User: The target is a nucleotidyltransferase domain-containing protein from Vulcanisaeta.

Target sequence: MNIEEVILEATKIVTPSPEEKVKVMNVANDILKLLTSELLKRNYRNFDVTIQGSVAKDTWLPGDRDIDIFIVLSRDYFNMIKDGSIINDLIGIAVENNINWNIKYAQHPYIQFLIDDFEIDVVPCIRINLVRNH

Starting nanobody, numbered sequentially rather than by an antibody scheme: QVQLVESGGGLVQAGGSLRLSCAASGFTSPIIEMAWYRQAPGKEREWVAAIAVVLGITKYADSVKGRFTISRDNAKNTVYLQMNSLKPEDTAVYYCYVLSVREYWGQGTQVTVSA

Reply: The structures and binding effects that follow are computed, not measured, and may be mistaken.

User: Binder L55 in CDR2 rests on target I91, and binder S100 in CDR3 grazes target P109. Is it true that L55→T + S100→R would leave binding unaffected?

Reply: No, predicted binding drops sharply, and no reliable pose emerges. Threonine may cover the hydrophobic I91 poorly, or arginine may crowd the interface. The starting sequence remains the working design.

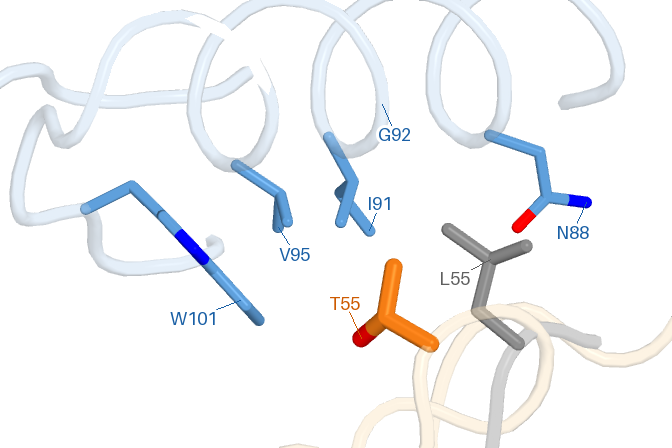
L55→T beside target N88, I91, G92, V95 and W101, with the old side chain gray, the new one orange and target residues blue. Throughout, dashed lines are the polar contacts of just the one model drawn; the text counts only contacts that most of the models share.

User: Binder L55 touches target I91, K59 lies against target W101 and hydrogen-bonds to its backbone, and L99 meets target I103, Y105 and P109. Does L55→E + K59→P + L99→E make the binder stick better?

Reply: No, predicted binding is far worse, with no clear placement. Two acids facing nonpolar side chains are probably costly, and proline cannot reproduce lysine's hydrogen bond.

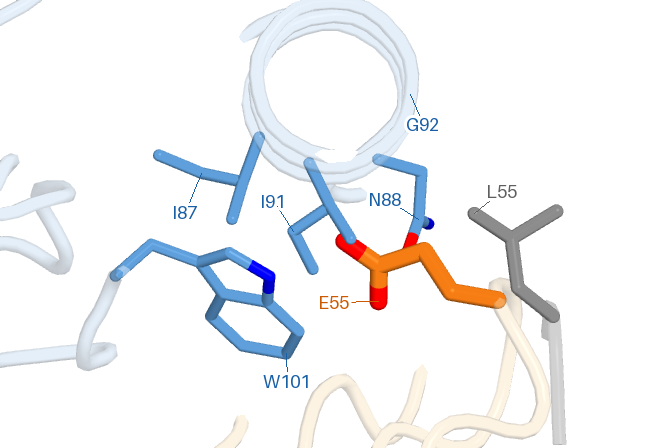
L55→E, overlaid on the earlier pose, near target I87, N88, I91 and W101.

User: Consider I57→G + Y97→N. Binder I57 in CDR2 sits against target W101, while Y97 in CDR3 brushes target Y105. Does this raise, lower or preserve binding?

Reply: It lowers predicted binding greatly and leaves the pose uncertain. Glycine offers no side chain to the tryptophan and may loosen the loop, though losing the binder's tyrosine could also matter.

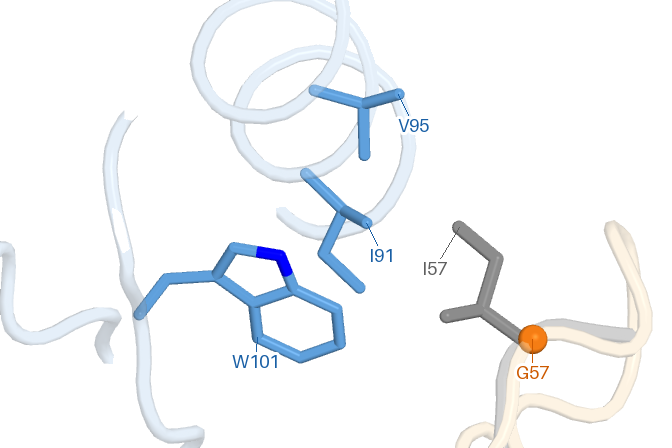
I57→G, overlaid on the earlier pose, near target I91, V95 and W101.

User: Binder A52 in CDR2 just reaches target I91 and W101, as S100 does target P109. In which direction does A52→S + S100→I push binding?

Reply: Steeply downward in the prediction, with no dependable pose. Such faint original contacts do not explain a loss this large.

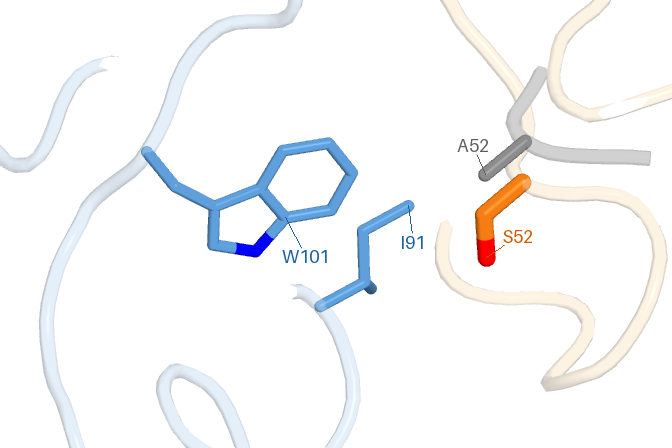
A52→S beside target I91 and W101.

User: Binder P30 in CDR1 leans on target D83, and L55 on target I91. Does P30→I + L55→G strengthen the binder's hold?

Reply: No, the modelled hold is much weaker, and the binder has no settled position. Removing a proline and adding a glycine may make both loops more flexible, besides leaving I91 uncovered.

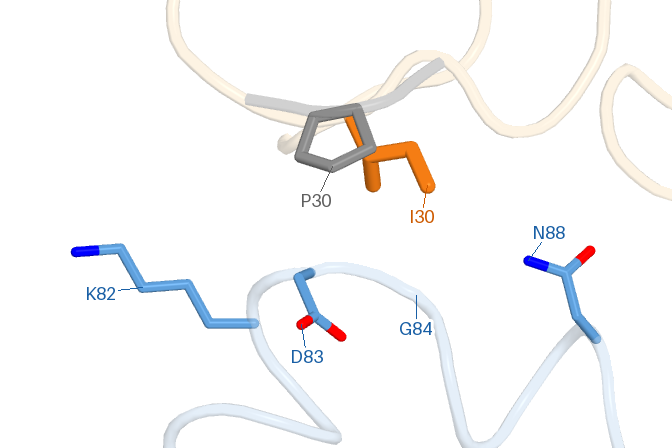
P30→I, overlaid on the earlier pose, near target K82, D83, G84 and N88.

User: Binder I57 contacts target W101, and S100 skims target P109. Would I57→L + S100→Y leave binding unchanged?

Reply: No, computed binding falls a long way, without a trustworthy pose. Leucine preserves hydrophobicity, so the likelier trouble is shape, either its different branching or the bulky tyrosine.

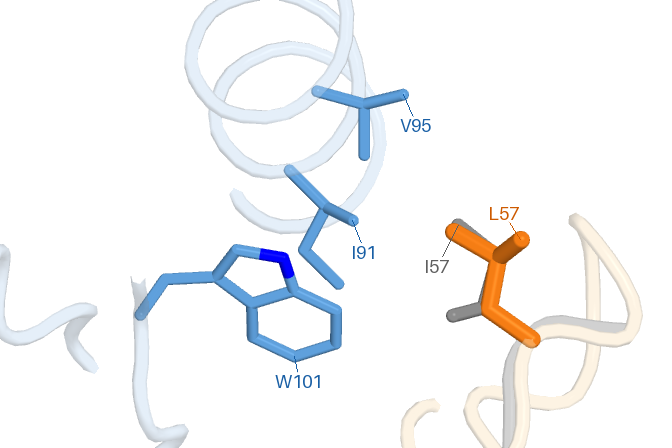
I57→L beside target I91, V95 and W101.

User: Does I57→R + Y97→K improve binding? It replaces the binder isoleucine on target W101 and the tyrosine at the edge of target Y105.

Reply: No, binding is predicted to be far worse, and new contacts cannot be assigned. Long, charged side chains may suit this aromatic neighbourhood poorly, but the two effects cannot be separated.

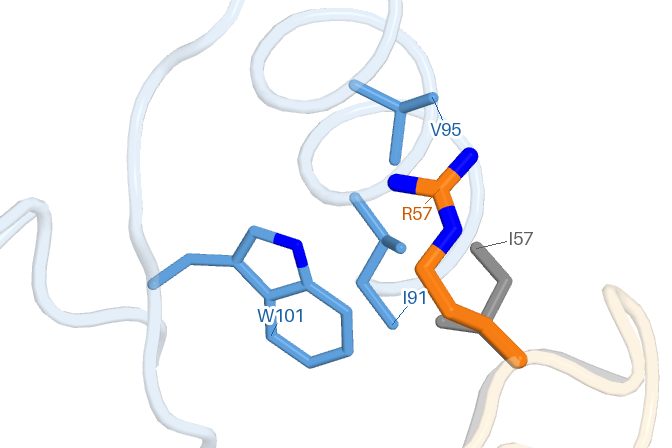
I57→R, overlaid on the earlier pose, near target I91, V95 and W101.

User: Consider I32→D + V54→L + L99→D. Binder I32 in CDR1 nestles against target G84, I87 and P109, V54 in CDR2 against target N88, and L99 against target I103, Y105 and P109. Is binding raised, lowered or preserved?

Reply: Predicted binding is lowered severely, with no convincing pose. Both aspartates would face the nonpolar patch around P109, where they would probably shed water with little in return.

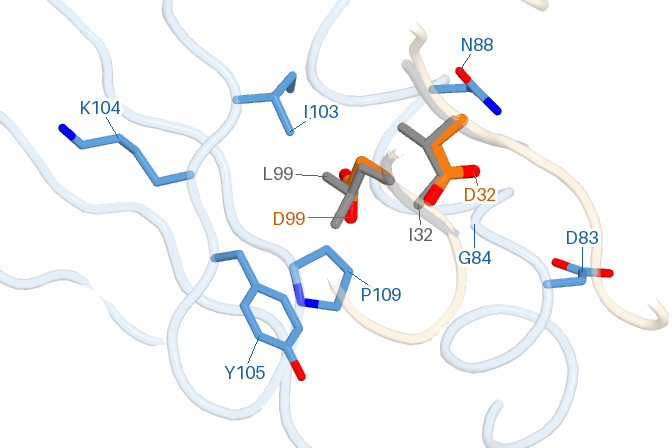
I32→D + L99→D, overlaid on the earlier pose, near target G84, I103, Y105 and P109.

User: With binder P30 on target D83 and L55 on target I91, which way does P30→R + L55→I push binding?

Reply: Downward, by prediction, so the working design is still the starting one. Binder R30 hydrogen-bonds to target S85, and I55 touches target I91 and V95. These new contacts apparently fail to make up for proline's rigidity or leucine's fit.

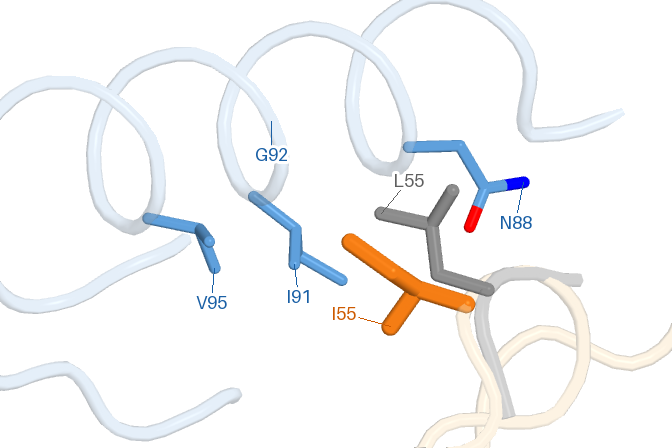
L55→I beside target N88, I91, G92 and V95.

User: Binder P30, I57 and E103 lie against target D83, W101 and Y105, respectively. Does P30→L + I57→K + E103→Y tighten the grip?

Reply: No, the expected grip is far weaker, and the pose is unresolved. Lysine may be a poor partner for W101 from this position, although with all three binding loops altered, no single mutation can be blamed.

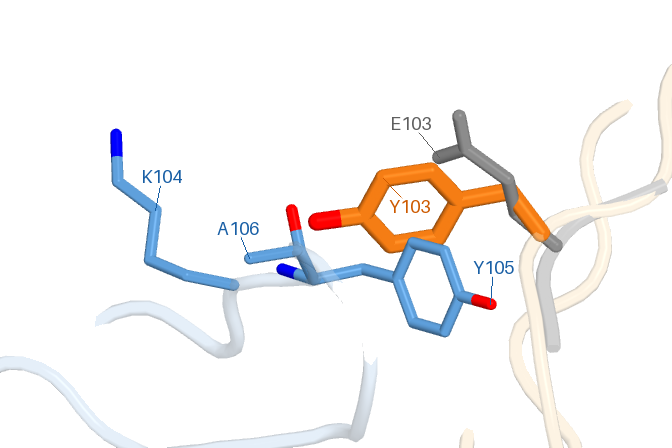
E103→Y, overlaid on the earlier pose, near target K104, Y105 and A106.

User: Binder P30 meets target D83, V54 meets target N88, and L99 covers target I103, Y105 and P109. Is binding indifferent to P30→V + V54→T + L99→D?

Reply: No, it drops heavily in the model, with no reliable placement. Each variant with an acid at binder position 99 shares this result, suggesting that the site needs a hydrophobic residue, though other mutations always accompany it.

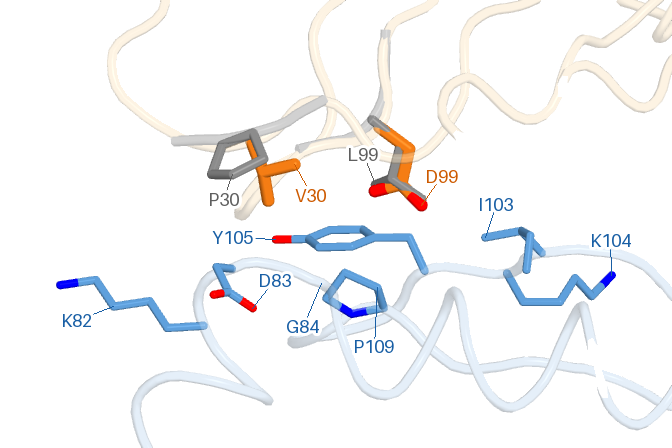
L99→D + P30→V, overlaid on the earlier pose, near target D83, I103, Y105 and P109.

User: Binder V54 touches target N88, and R102 in CDR3 lies on target Y105. Does V54→K + R102→S make the binder stick better?

Reply: Yes, predicted binding improves, and this variant becomes the working design. Binder K54 still contacts N88, while S102 only grazes Y105. Lysine may suit the polar asparagine better than valine does, but the contacts do not reveal which mutation helps.

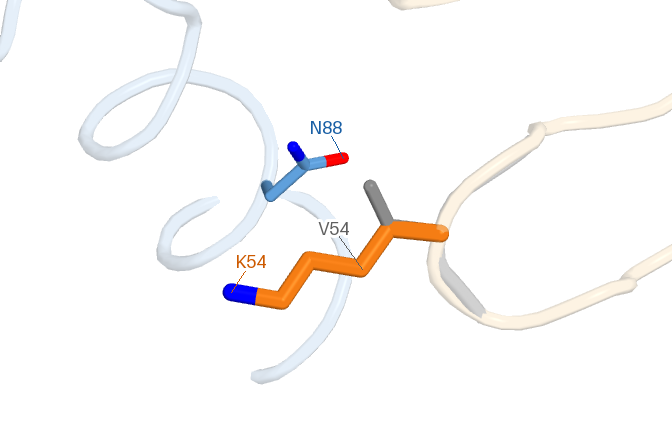
V54→K beside target N88.

User: Consider P30→D + I32→L + L55→I on that design, where binder P30 touches target D83, I32 touches target G84 and P109, and L55 touches target I91. Does binding rise, fall or hold?

Reply: It is predicted to fall, so these mutations are not kept. Binder L32 and I55 retain the same partners, but D30 hardly reaches D83. Repulsion between the two aspartates is plausible, and the altered branching at the other positions may contribute.

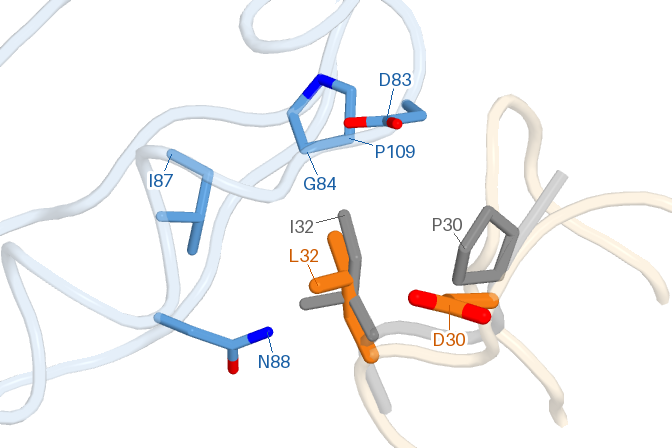
I32→L + P30→D beside target D83, G84, I87, N88 and P109.

User: Binder K59 in CDR2 both rests on target W101 and hydrogen-bonds to its backbone, while S100 brushes target P109. Where does K59→S + S100→N send binding?

Reply: Far below the working design, according to the prediction, and without a clear pose. Serine is probably too short to replace either lysine contact. However, every variant replacing binder S100 also fares very poorly, so that serine may matter for loop shape.

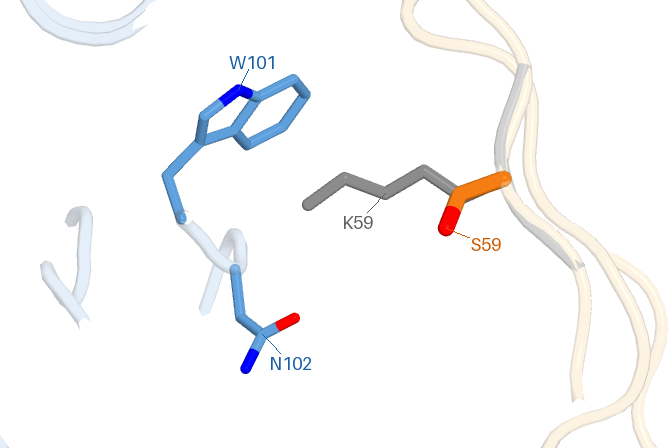
K59→S, overlaid on the earlier pose, near target W101 and N102.

User: In the binder's CDR1, S29 skims target K82 and E33 sits on target I103. In its CDR3, V101 presses against target K82. Does S29→Y + E33→L + V101→A strengthen the hold?

Reply: Yes, modelled binding strengthens, and all three enter the working design. Binder Y29 now lies against K82, L33 keeps I103, and A101 only brushes target K82, Y105 and P109. Elsewhere, binder I57 gains contact with target V95, and K59 a hydrogen bond to target N100. The tyrosine ring may take over from valine along the lysine's carbon chain, though its contribution is not isolated.

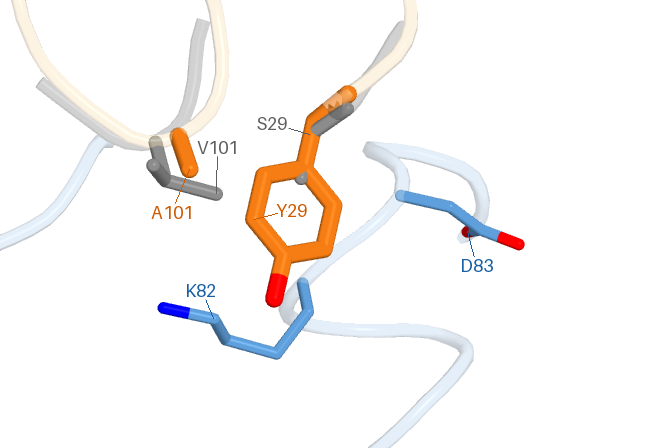
V101→A + S29→Y beside target K82 and D83.

User: Binder I57 now contacts target V95, and S102 lightly touches target Y105. Is it true that I57→V + S102→G would leave binding as it is?

Reply: No, predicted binding drops, and the working design stands. Both new residues keep those contacts, but others shift. Binder Y29 gains target D83 as P30 loses it, I32 trades target P109 for N88, and L99 loses target I103. A shorter side chain or a looser CDR3 may seat the binder less snugly on the hydrophobic patch.

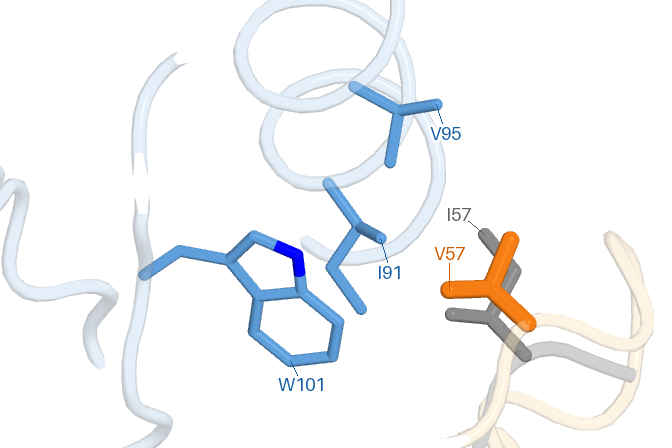
I57→V beside target I91, V95 and W101.

User: Binder L33 rests on target I103, and L99 on target I103, Y105 and P109. In which direction does L33→E + L99→I push binding?

Reply: Upward in the prediction, making this the working design. The restored binder E33 contacts I103, and I99 holds I103 and P109 but no longer Y105. Binder I57 also loses target V95, and K59 its hydrogen bond to target N100, so the contacts do not explain the gain. Isoleucine may fit better, or glutamate may have been preferable at position 33 all along.

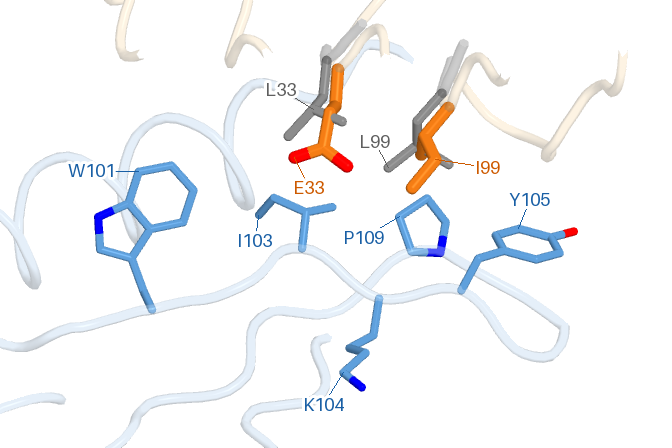
L99→I + L33→E beside target W101, I103, K104, Y105 and P109.

User: Which design comes out best overall?

Reply: This working design, which is predicted to bind far better than the start and has a confidently modelled interface. It carries S29→Y + V54→K + L99→I + V101→A + R102→S.

Its sequence: QVQLVESGGGLVQAGGSLRLSCAASGFTYPIIEMAWYRQAPGKEREWVAAIAVKLGITKYADSVKGRFTISRDNAKNTVYLQMNSLKPEDTAVYYCYVISASEYWGQGTQVTVSA

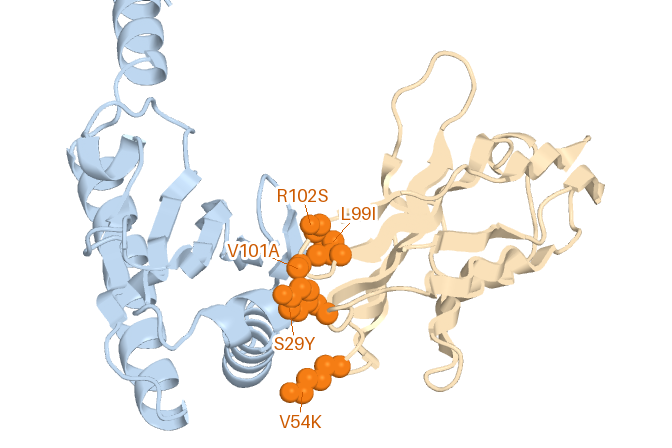
The whole final complex, with the target pale blue, the binder pale orange and side chains that differ from the start as orange spheres.

User: What does this target want from a binder?

Reply: The predictions favor hydrophobic side chains of particular shapes across a surface formed by helix and strand. Binder I32 covers target G84, I87 and P109, L55 covers target I91, I57 meets target W101, and I99 meets target I103 and P109. Binder K59 adds a long side chain that lies on W101 and hydrogen-bonds to its backbone.

Around that core, the favored design places aromatic Y29 on target K82, rigid P30 on target D83, K54 on target N88, E33 on target I103 and E103 on target Y105. Binder positions 100 to 102 are small, with serine retained at 100.

The predictions disfavor acids at binder positions 30, 32, 55 and 99, glycine or positive charge at 57, a small or polar residue at 55, and replacement of P30, K59 or S100. Even conservative swaps at 32, 55 and 57 appear only in variants predicted to bind less well. Because every variant combines mutations, these preferences are inferred from patterns and are not established one residue at a time.